Client: A tyrosine sits between an arginine and a hydrophobic patch on one helix of Acb1, an anti-CBASS protein from Straboviridae phages. What suits a minibinder at that site?

The target sequence: MNGTYAAVKFSDRCVADIVAIQESLNLAYPVSPDKLHSTVVYSKGKEIPFVPLSVEKILATKAWLEVFNTHDSNVLVLRFDSEYLQSRHDYGTILGANYDFDEYLPHITLSYDVGAVTYEGVYDINIEMNYEYTEAIHKPLTEATHDNERIYI

The starting binder, 64 residues long: QQLTIAERKAIIKAALKRYAKKIEEKKKQGGSPEIIQDIIQYLEEMAGLKKVLKTLEEQEQQQQ

Here is the predicted structure of the unmutated complex.
Amino acid sequence: MNGTYAAVKFSDRCVADIVAIQESLNLAYPVSPDKLHSTVVYSKGKEIPFVPLSVEKILATKAWLEVFNTHDSNVLVLRFDSEYLQSRHDYGTILGANYDFDEYLPHITLSYDVGAVTYEGVYDINIEMNYEYTEAIHKPLTEATHDNERIYI
Amino acid sequence: QQLTIAERKAIIKAALKRYAKKIEEKKKQGGSPEIIQDIIQYLEEMAGLKKVLKTLEEQEQQQQ
């Protein structure tokens, strides 16, 4: 069963600013700089003909902390609003993408496990993408689901 | 679920029709810079889809 994943990566300056936020929070398990991203489409089990757009763009100038409570752990994210990412997510939906959540919420995962701690903070930060990419999801019937799926949050 | 060439073509053709309609609706909203920027993005998305559609048509011809 195949699927389609699409996400954006950030400029070096934006990555450095995100890392500074991670360091200020003294996270035990911070996402490494090379793995920072924001998901646009995560279409498990349903492949779509998604064509990425090569743009450099400031997506947002303000972001805030949220904790997403999942079955496996509490995930700390940097949340932001972006009409651009919303429109790219909608492009995926028009092409038939599945979406497992009630609402698409642009975000950057800062840590996949923060325990029971709550986090609050609002930041003046330029969330700047430098490219969008797509990957095929090759999901075997068994195995490796837990760790592999985390990279898509 | 791996899509066939025919299925991919159908998805793209349907999306192109939806984008044509979205552009028509945006034109009715006026000519503000924001509206123009939205239309430009839709046209870029359509251009990418048209390019893929052409490739799929060529692949389908080679299978015959």
């Amino acid at each position: 069963m195949n699927g389609t994943y699409a996400a954006v990566k950030f400029s070096d300056r934006c990555v450095a600013d995100i890392v500074a936020i991670q360091e200020s929070l003294n996270l035990a398990y911070p996402v490494s700089p090379d793995k920072l991203h924001s998901t646009v489409v995560y279409s498990k089990g349903k492949e779509i003909p998604f064509v990425p757009l090569s743009v450099e763009k400031i997506l947002a100038t303000k972001a805030w902390l949220e904790v997403f409570n999942t079955h496996d752990s509490n995930v700390l994210v940097l949340r932001f609003d972006s009409e651009y990412l919303q429109s790219r997510h909608d492009y995926g939906t028009i092409l038939g993408a599945n979406y497992d959540f009630d609402e698409y919420l642009p975000h950057i995962t800062l840590s996949y496990d923060v325990g029971a701690v709550t986090y609050e903070g609002v930041y003046d930060i330029n969330i700047e993408m430098n490219y969008e990419y797509t990957e095929a999801i090759h999901k075997p019937l068994t195995e490796a689901t837990h760790d592999n799926e985390r990279i898509y949050i | 679920q791996q899509l066939t060439i025919a299925e991919r073509k159908a998805i793209i053709k349907a999306a192109l029709k939806r984008y044509a309609k979205k552009i028509e609706e945006k034109k009715k909203q006026g000519g503000s810079p924001e509206i123009i920027q939205d239309i430009i993005q839709y046209l870029e998305e359509m251009a990418g889809l048209k390019k893929v559609l052409k490739t799929l048509e060529e692949q389908e011809q080679q299978q015959q």

Consultant: Every structure and binding effect here is computed; nothing is measured. The tyrosine is the target's Y91, contacted by the binder's Y19 on helix 1 and E45 and L49 on helix 2. The starting design is our first reference.

Client: Characterise the binding outcome of I to T at position 12 with G to H at position 48.

Consultant: Greatly impaired binding is predicted. In the reference, I12 rests on the target's P49 and G48 grazes its V51. The variant has no reliable placement, so neither edit can be singled out.

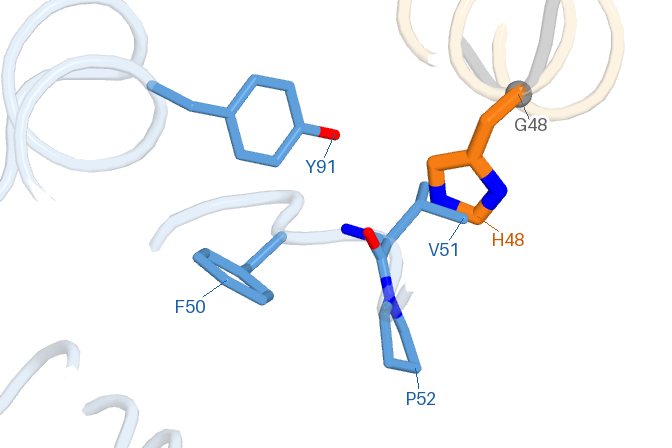
G to H at 48, overlaid on the reference, with the old residue gray, the new orange, and target F50, V51, P52 and Y91 blue. Dashes in these pictures mark polar contacts in a single prediction; only those that persist from model to model count as bonds in the text.

Client: Will Q to N at position 1 with G to H at 48 let the binder engage more strongly?

Consultant: Yes, more strongly, by prediction, and this becomes the reference. N1 makes no lasting contact. H48 lies against target P49, V51 and L95, and hydrogen-bonds to Y91 and the P49 backbone, apparently filling space glycine leaves empty. The binder shifts, trading its R8 salt bridge with target E47 for one from D38 to target K57. This casts suspicion on T12 in the previous variant.

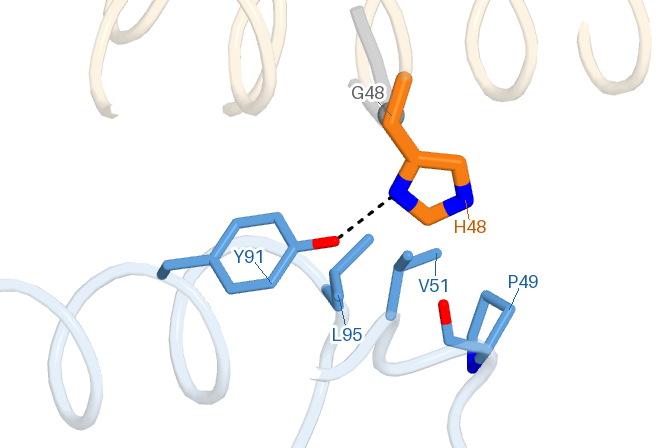
G to H at 48, with the old binder overlaid, beside target P49, V51, Y91 and L95.

Client: Does Q to E at position 2 with Y to F at 19 outperform the reference?

Consultant: No, it is predicted to underperform badly. Position 2 stays uninvolved. Y19 skims target Y91 and I94, while F19 settles on I94. These contacts don't explain the drop.

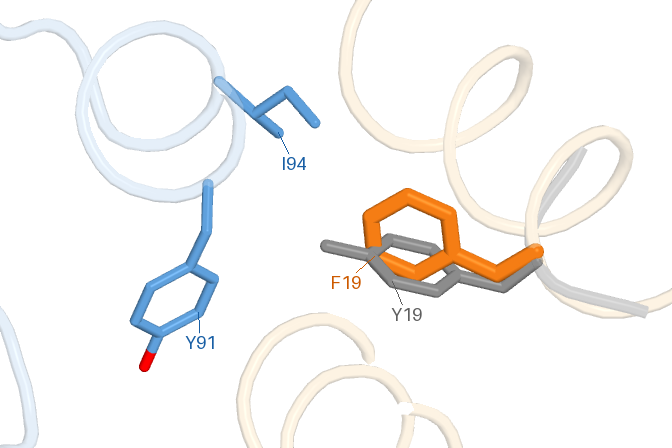
Y to F at 19, with target Y91 and I94.

Client: I'm thinking about Y to M at position 19 and Q to D at 41. Worth it?

Consultant: Probably not; predicted binding falls steeply. Y19 contributes little contact, but Q41 touches target L53 and Y84 and hydrogen-bonds to S87. A shorter, charged aspartate may suit that partly hydrophobic spot poorly, though the variant's placement is uncertain.

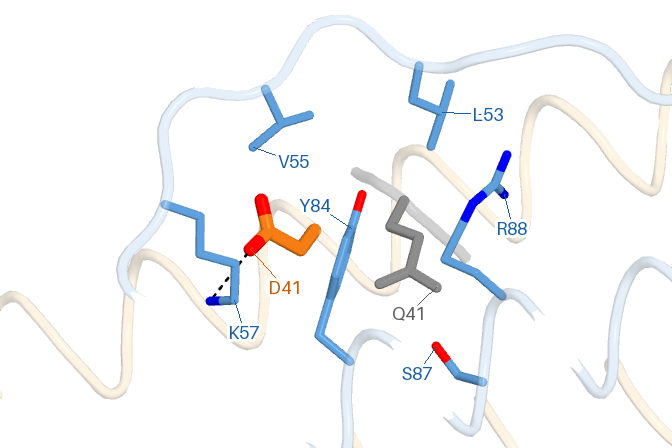
Q to D at 41, with target L53, Y84, S87 and R88.

Client: Compared with the reference, does A to G at position 15 with Q to A at 37 improve binding?

Consultant: No, predicted binding is on a par, so the reference stays. G15 loosens the contact with target I94, and A37 loses a hydrogen bond to target K57. The binder's Q41 and H48 also lose contacts, but new ones, from I12 to target I94 and K22 to target S87, may compensate.

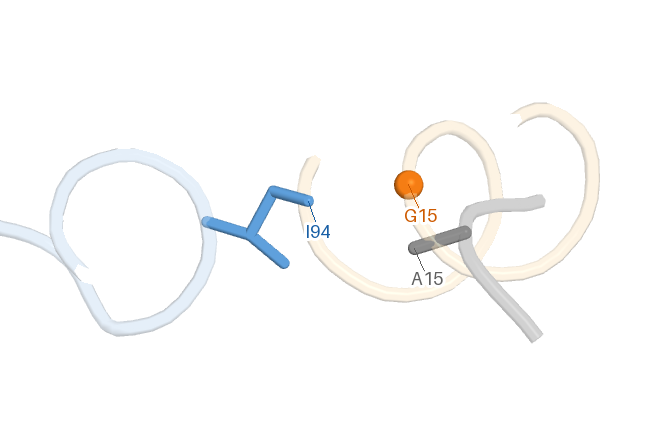
A to G at 15, with target I94.

Client: Characterise Q to W at position 2 with E to M at 45.

Consultant: Severely impaired binding is predicted. Q2 has no regular partner, whereas E45 lies on target Y91 and forms a salt bridge with target R88. Methionine cannot pair charges, which may matter in this variant, but no dependable complex emerges.

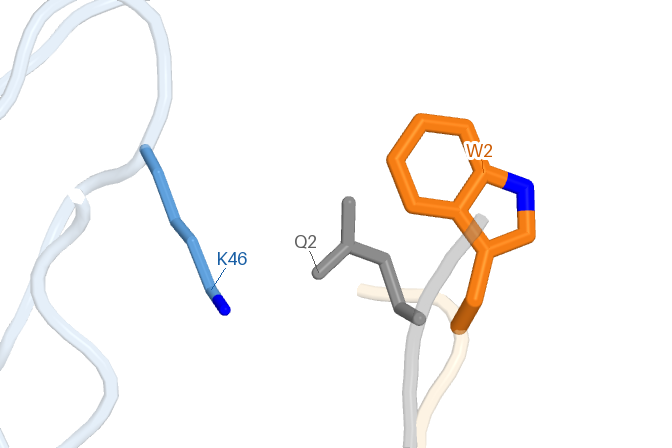
Q to W at 2, overlaid on the reference, with target K46.

Client: Will K to E at position 26 and E to R at 34 strengthen engagement?

Consultant: No, far weaker engagement is expected. Neither original residue holds the target steadily, and the variant finds no clear placement. Both edits reverse a charge, but the contacts offer no explanation.

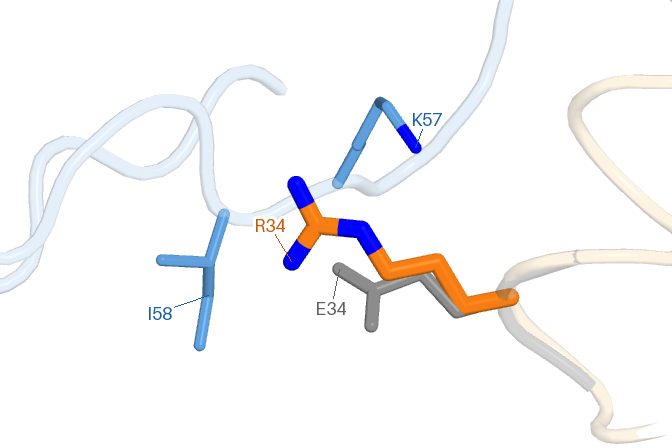
E to R at 34, overlaid on the reference, with target K57 and I58.

Client: Does I to F at position 12 with L to Q at 49 outperform the reference?

Consultant: No, its modelled binding is much poorer. I12 only brushes target I94, while L49 sits against I94 and L95. Polar glutamine plausibly suits that greasy patch badly, but the complex is uncertain and F12 may share the blame.

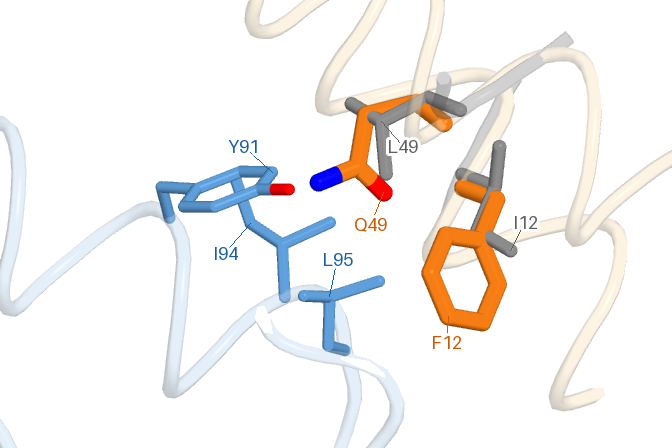
L to Q at 49 and I to F at 12, overlaid on the reference, with target Y91, I94 and L95.

Client: How about Y to F at position 19 with E to I at 45? Worth it?

Consultant: Probably not; a large fall is predicted. The edits remove a hydroxyl near target Y91 and I94, and the charge that pairs with target R88. What replaces those contacts is unclear. Both variants carrying F19 fare badly, though neither isolates it.

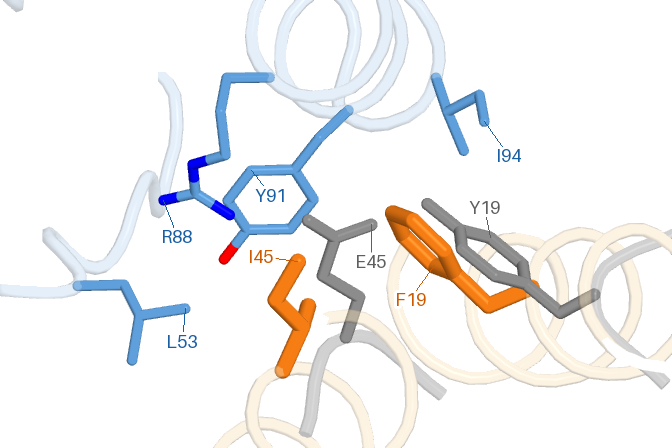
E to I at 45 and Y to F at 19, with target L53, R88, Y91 and I94.

Client: Against the reference, is binding improved by Q to T at position 41 and E to Q at 44?

Consultant: No, computed binding declines sharply. E44 hardly reaches target L53, so I suspect position 41, where threonine may be too short to span target L53, Y84 and S87. There is no trustworthy arrangement to confirm that.

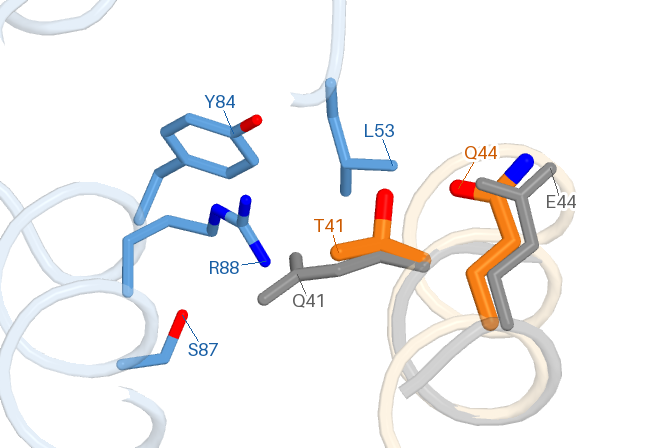
Q to T at 41 and E to Q at 44, overlaid on the reference, with target L53, Y84, S87 and R88.

Client: Characterise Q to M at position 2 with L to V at 49.

Consultant: Impaired binding is predicted. Position 2 still has no stable contact. V49 keeps target I94 but loses L95, and the binder's H48 loses target V51 and the P49 backbone bond. Leucine's reach seems to matter as well as its hydrophobicity.

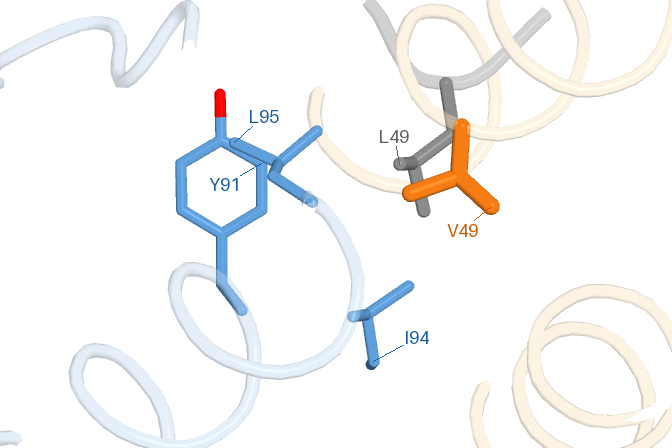
L to V at 49, with target Y91, I94 and L95.

Client: Will Q to A at position 37 and E to M at 45 give a stronger hold?

Consultant: No, a much weaker one is predicted. M45 stays on target Y91, but the bridge to target R88 goes, as do the hydrogen bonds from Q37 to target K57 and Q41 to target S87. Losing polar links without gaining packing may be the cost.

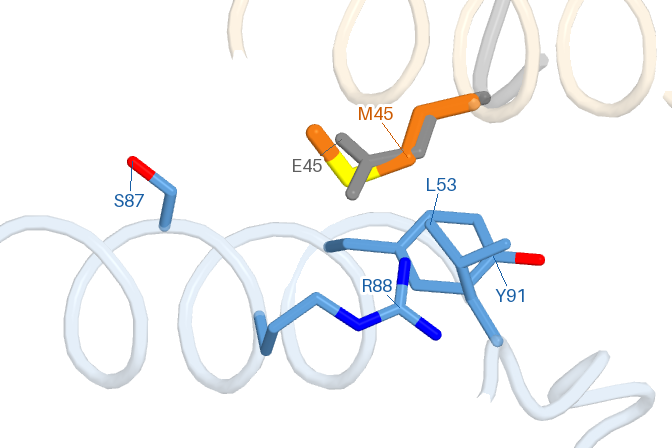
E to M at 45, with target L53, S87, R88 and Y91.

Client: Does Q to Y at position 2 with V to M at 52 beat the reference?

Consultant: No, it falls far behind in predicted binding. Q2 has no steady partner, and V52 just reaches target P49 and L95. Methionine might crowd that edge, but without a credible complex this is conjecture.

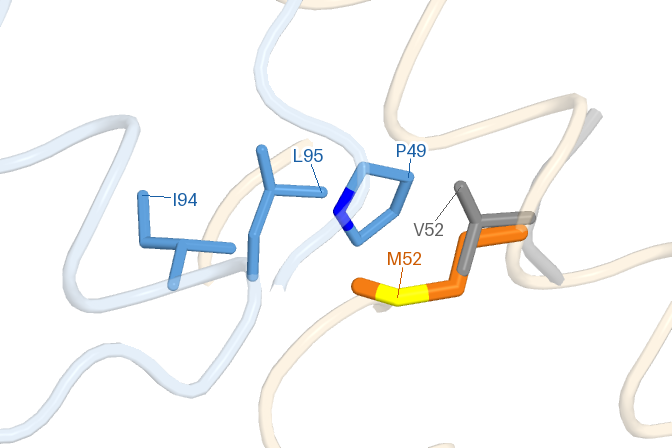
V to M at 52, overlaid on the reference, with target P49, I94 and L95.

Client: I'm considering Y to L at position 42 and E to D at 44. Worthwhile?

Consultant: Probably not; binding is expected to drop heavily. Position 42 has no firm contact either way. D44 gives up a light touch on target L53, the binder's Q41 loses L53 too, and its I11 leaves target I94. The damage may be indirect, through how the helices sit.

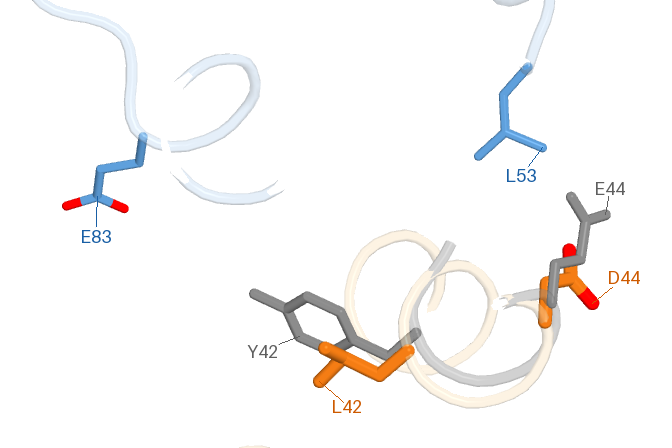
E to D at 44 and Y to L at 42, with target L53 and E83.

Client: Compared with the reference, does Q to M at position 41 with E to M at 45 improve binding?

Consultant: Yes, predicted binding improves, making this the new reference. M41 nestles among target L53, Y84, S87 and R88, while M45 covers S87 and Y91. Flexible nonpolar chains a helical turn apart seem to repay the lost hydrogen bond and salt bridge. The binder's K26 also gains a bridge to target E83, though its H48 loses the backbone bond. Earlier M45 variants fare badly, suggesting M41 or the pairing matters.

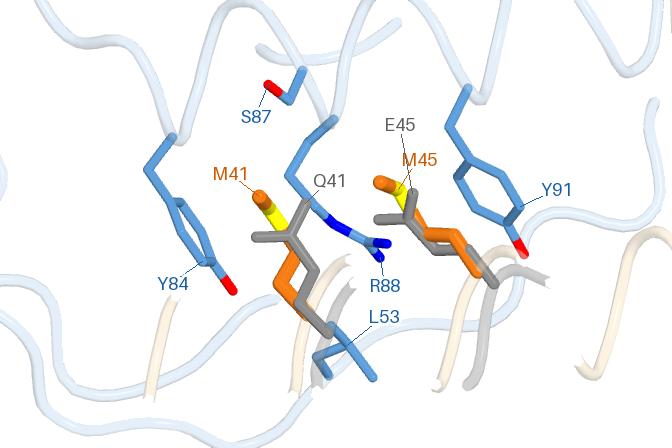
Q to M at 41 and E to M at 45, with target L53, Y84, S87, R88 and Y91.

Client: Characterise K to A at position 26 with M to F at 41.

Consultant: Predicted binding is greatly impaired. Alanine cannot bridge to target E83, and a rigid ring may not fit where methionine bends between target L53 and R88. With the placement unresolved, either could be responsible.

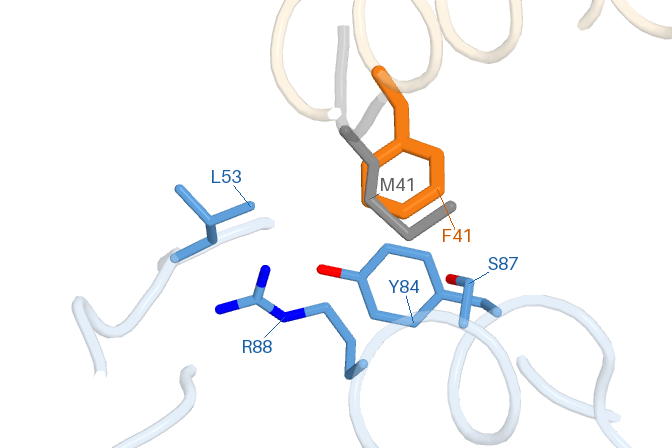
M to F at 41, with target L53, Y84, S87 and R88.

Client: Will Q to A at position 37 and H to S at 48 let it engage more strongly?

Consultant: No, about as strongly, by prediction, so the reference stands. A37 gives up target V55 and a hydrogen bond to the target's E56 backbone. S48 loses target P49, V51 and L95, yet touches Y91 and keeps the hydrogen bond to it. That bond may count for more than histidine's bulk.

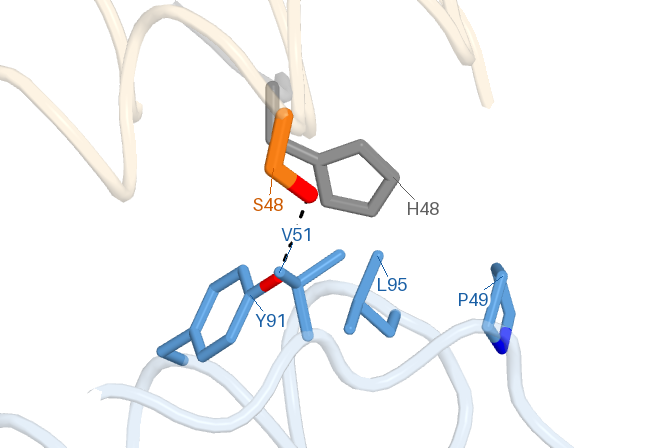
H to S at 48, with target P49, V51, Y91 and L95.

Client: Does R to N at position 18 with M to Y at 45 outperform the reference?

Consultant: No, it is predicted to underperform by a wide margin. Y45 keeps target Y91 and hydrogen-bonds to S87 and R88, but N18 loses arginine's salt bridge to target D90, and K26 loses its own to target E83. Those losses may outweigh the new bonds.

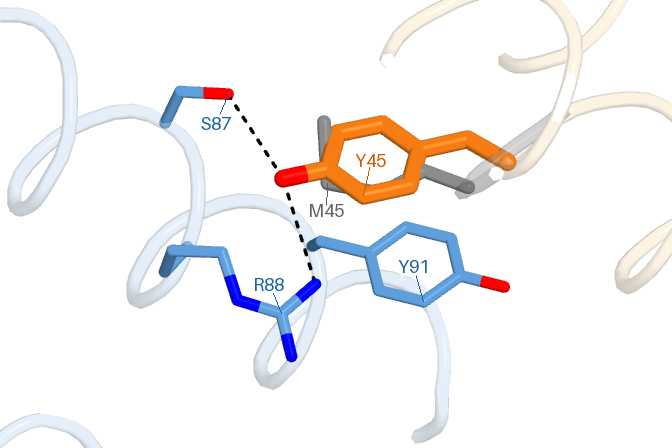
M to Y at 45, with target S87, R88 and Y91.

Client: What about K to L at position 26 and L to Y at 49? Worth it?

Consultant: Probably not; predicted binding plunges. Leucine cannot replace lysine's pairing with target E83, and tyrosine may be too bulky where L49 meets target Y91, I94 and L95. No convincing complex separates these explanations.

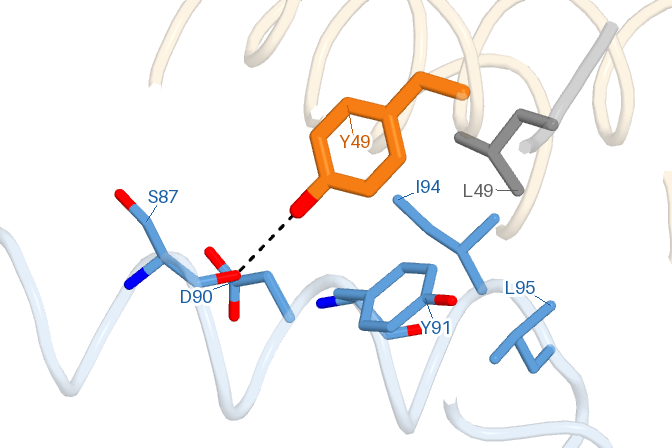
L to Y at 49, overlaid on the reference, with target Y91, I94 and L95.

Client: Which design comes out best?

Consultant: The one carrying Q to N at 1, Q to M at 41, E to M at 45 and G to H at 48. Its predicted binding is far better than the start's, with a confidently modelled interface.

Its sequence: NQLTIAERKAIIKAALKRYAKKIEEKKKQGGSPEIIQDIIMYLEMMAHLKKVLKTLEEQEQQQQ

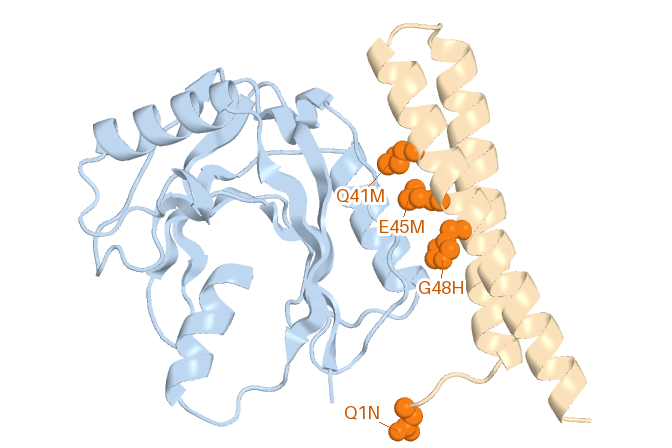
The final complex, with the target pale blue, the binder pale orange and side chains differing from the start as orange spheres.

Client: So what does this target want from a binder?

Consultant: The predictions favor a largely nonpolar face on helix 2. That means methionines together at 41 and 45, covering target L53, Y84, S87, R88 and Y91, and leucine at 49 against target Y91, I94 and L95. At 48 they favor a hydrogen-bond partner for target Y91, either histidine or serine.

On helix 1, I11, A15 and Y19 cover target I94. Complementary charges surround this core: the binder's R18, K26 and D38 pair with target D90, E83 and K57, respectively.

Because edits come in pairs, individual blame is tentative. Still, the predictions discourage short or aromatic residues at 41, replacing E45 while Q41 remains, smaller, polar or bulkier residues at 49, replacing I12 or Y19, and removing the positive charges at 18 and 26.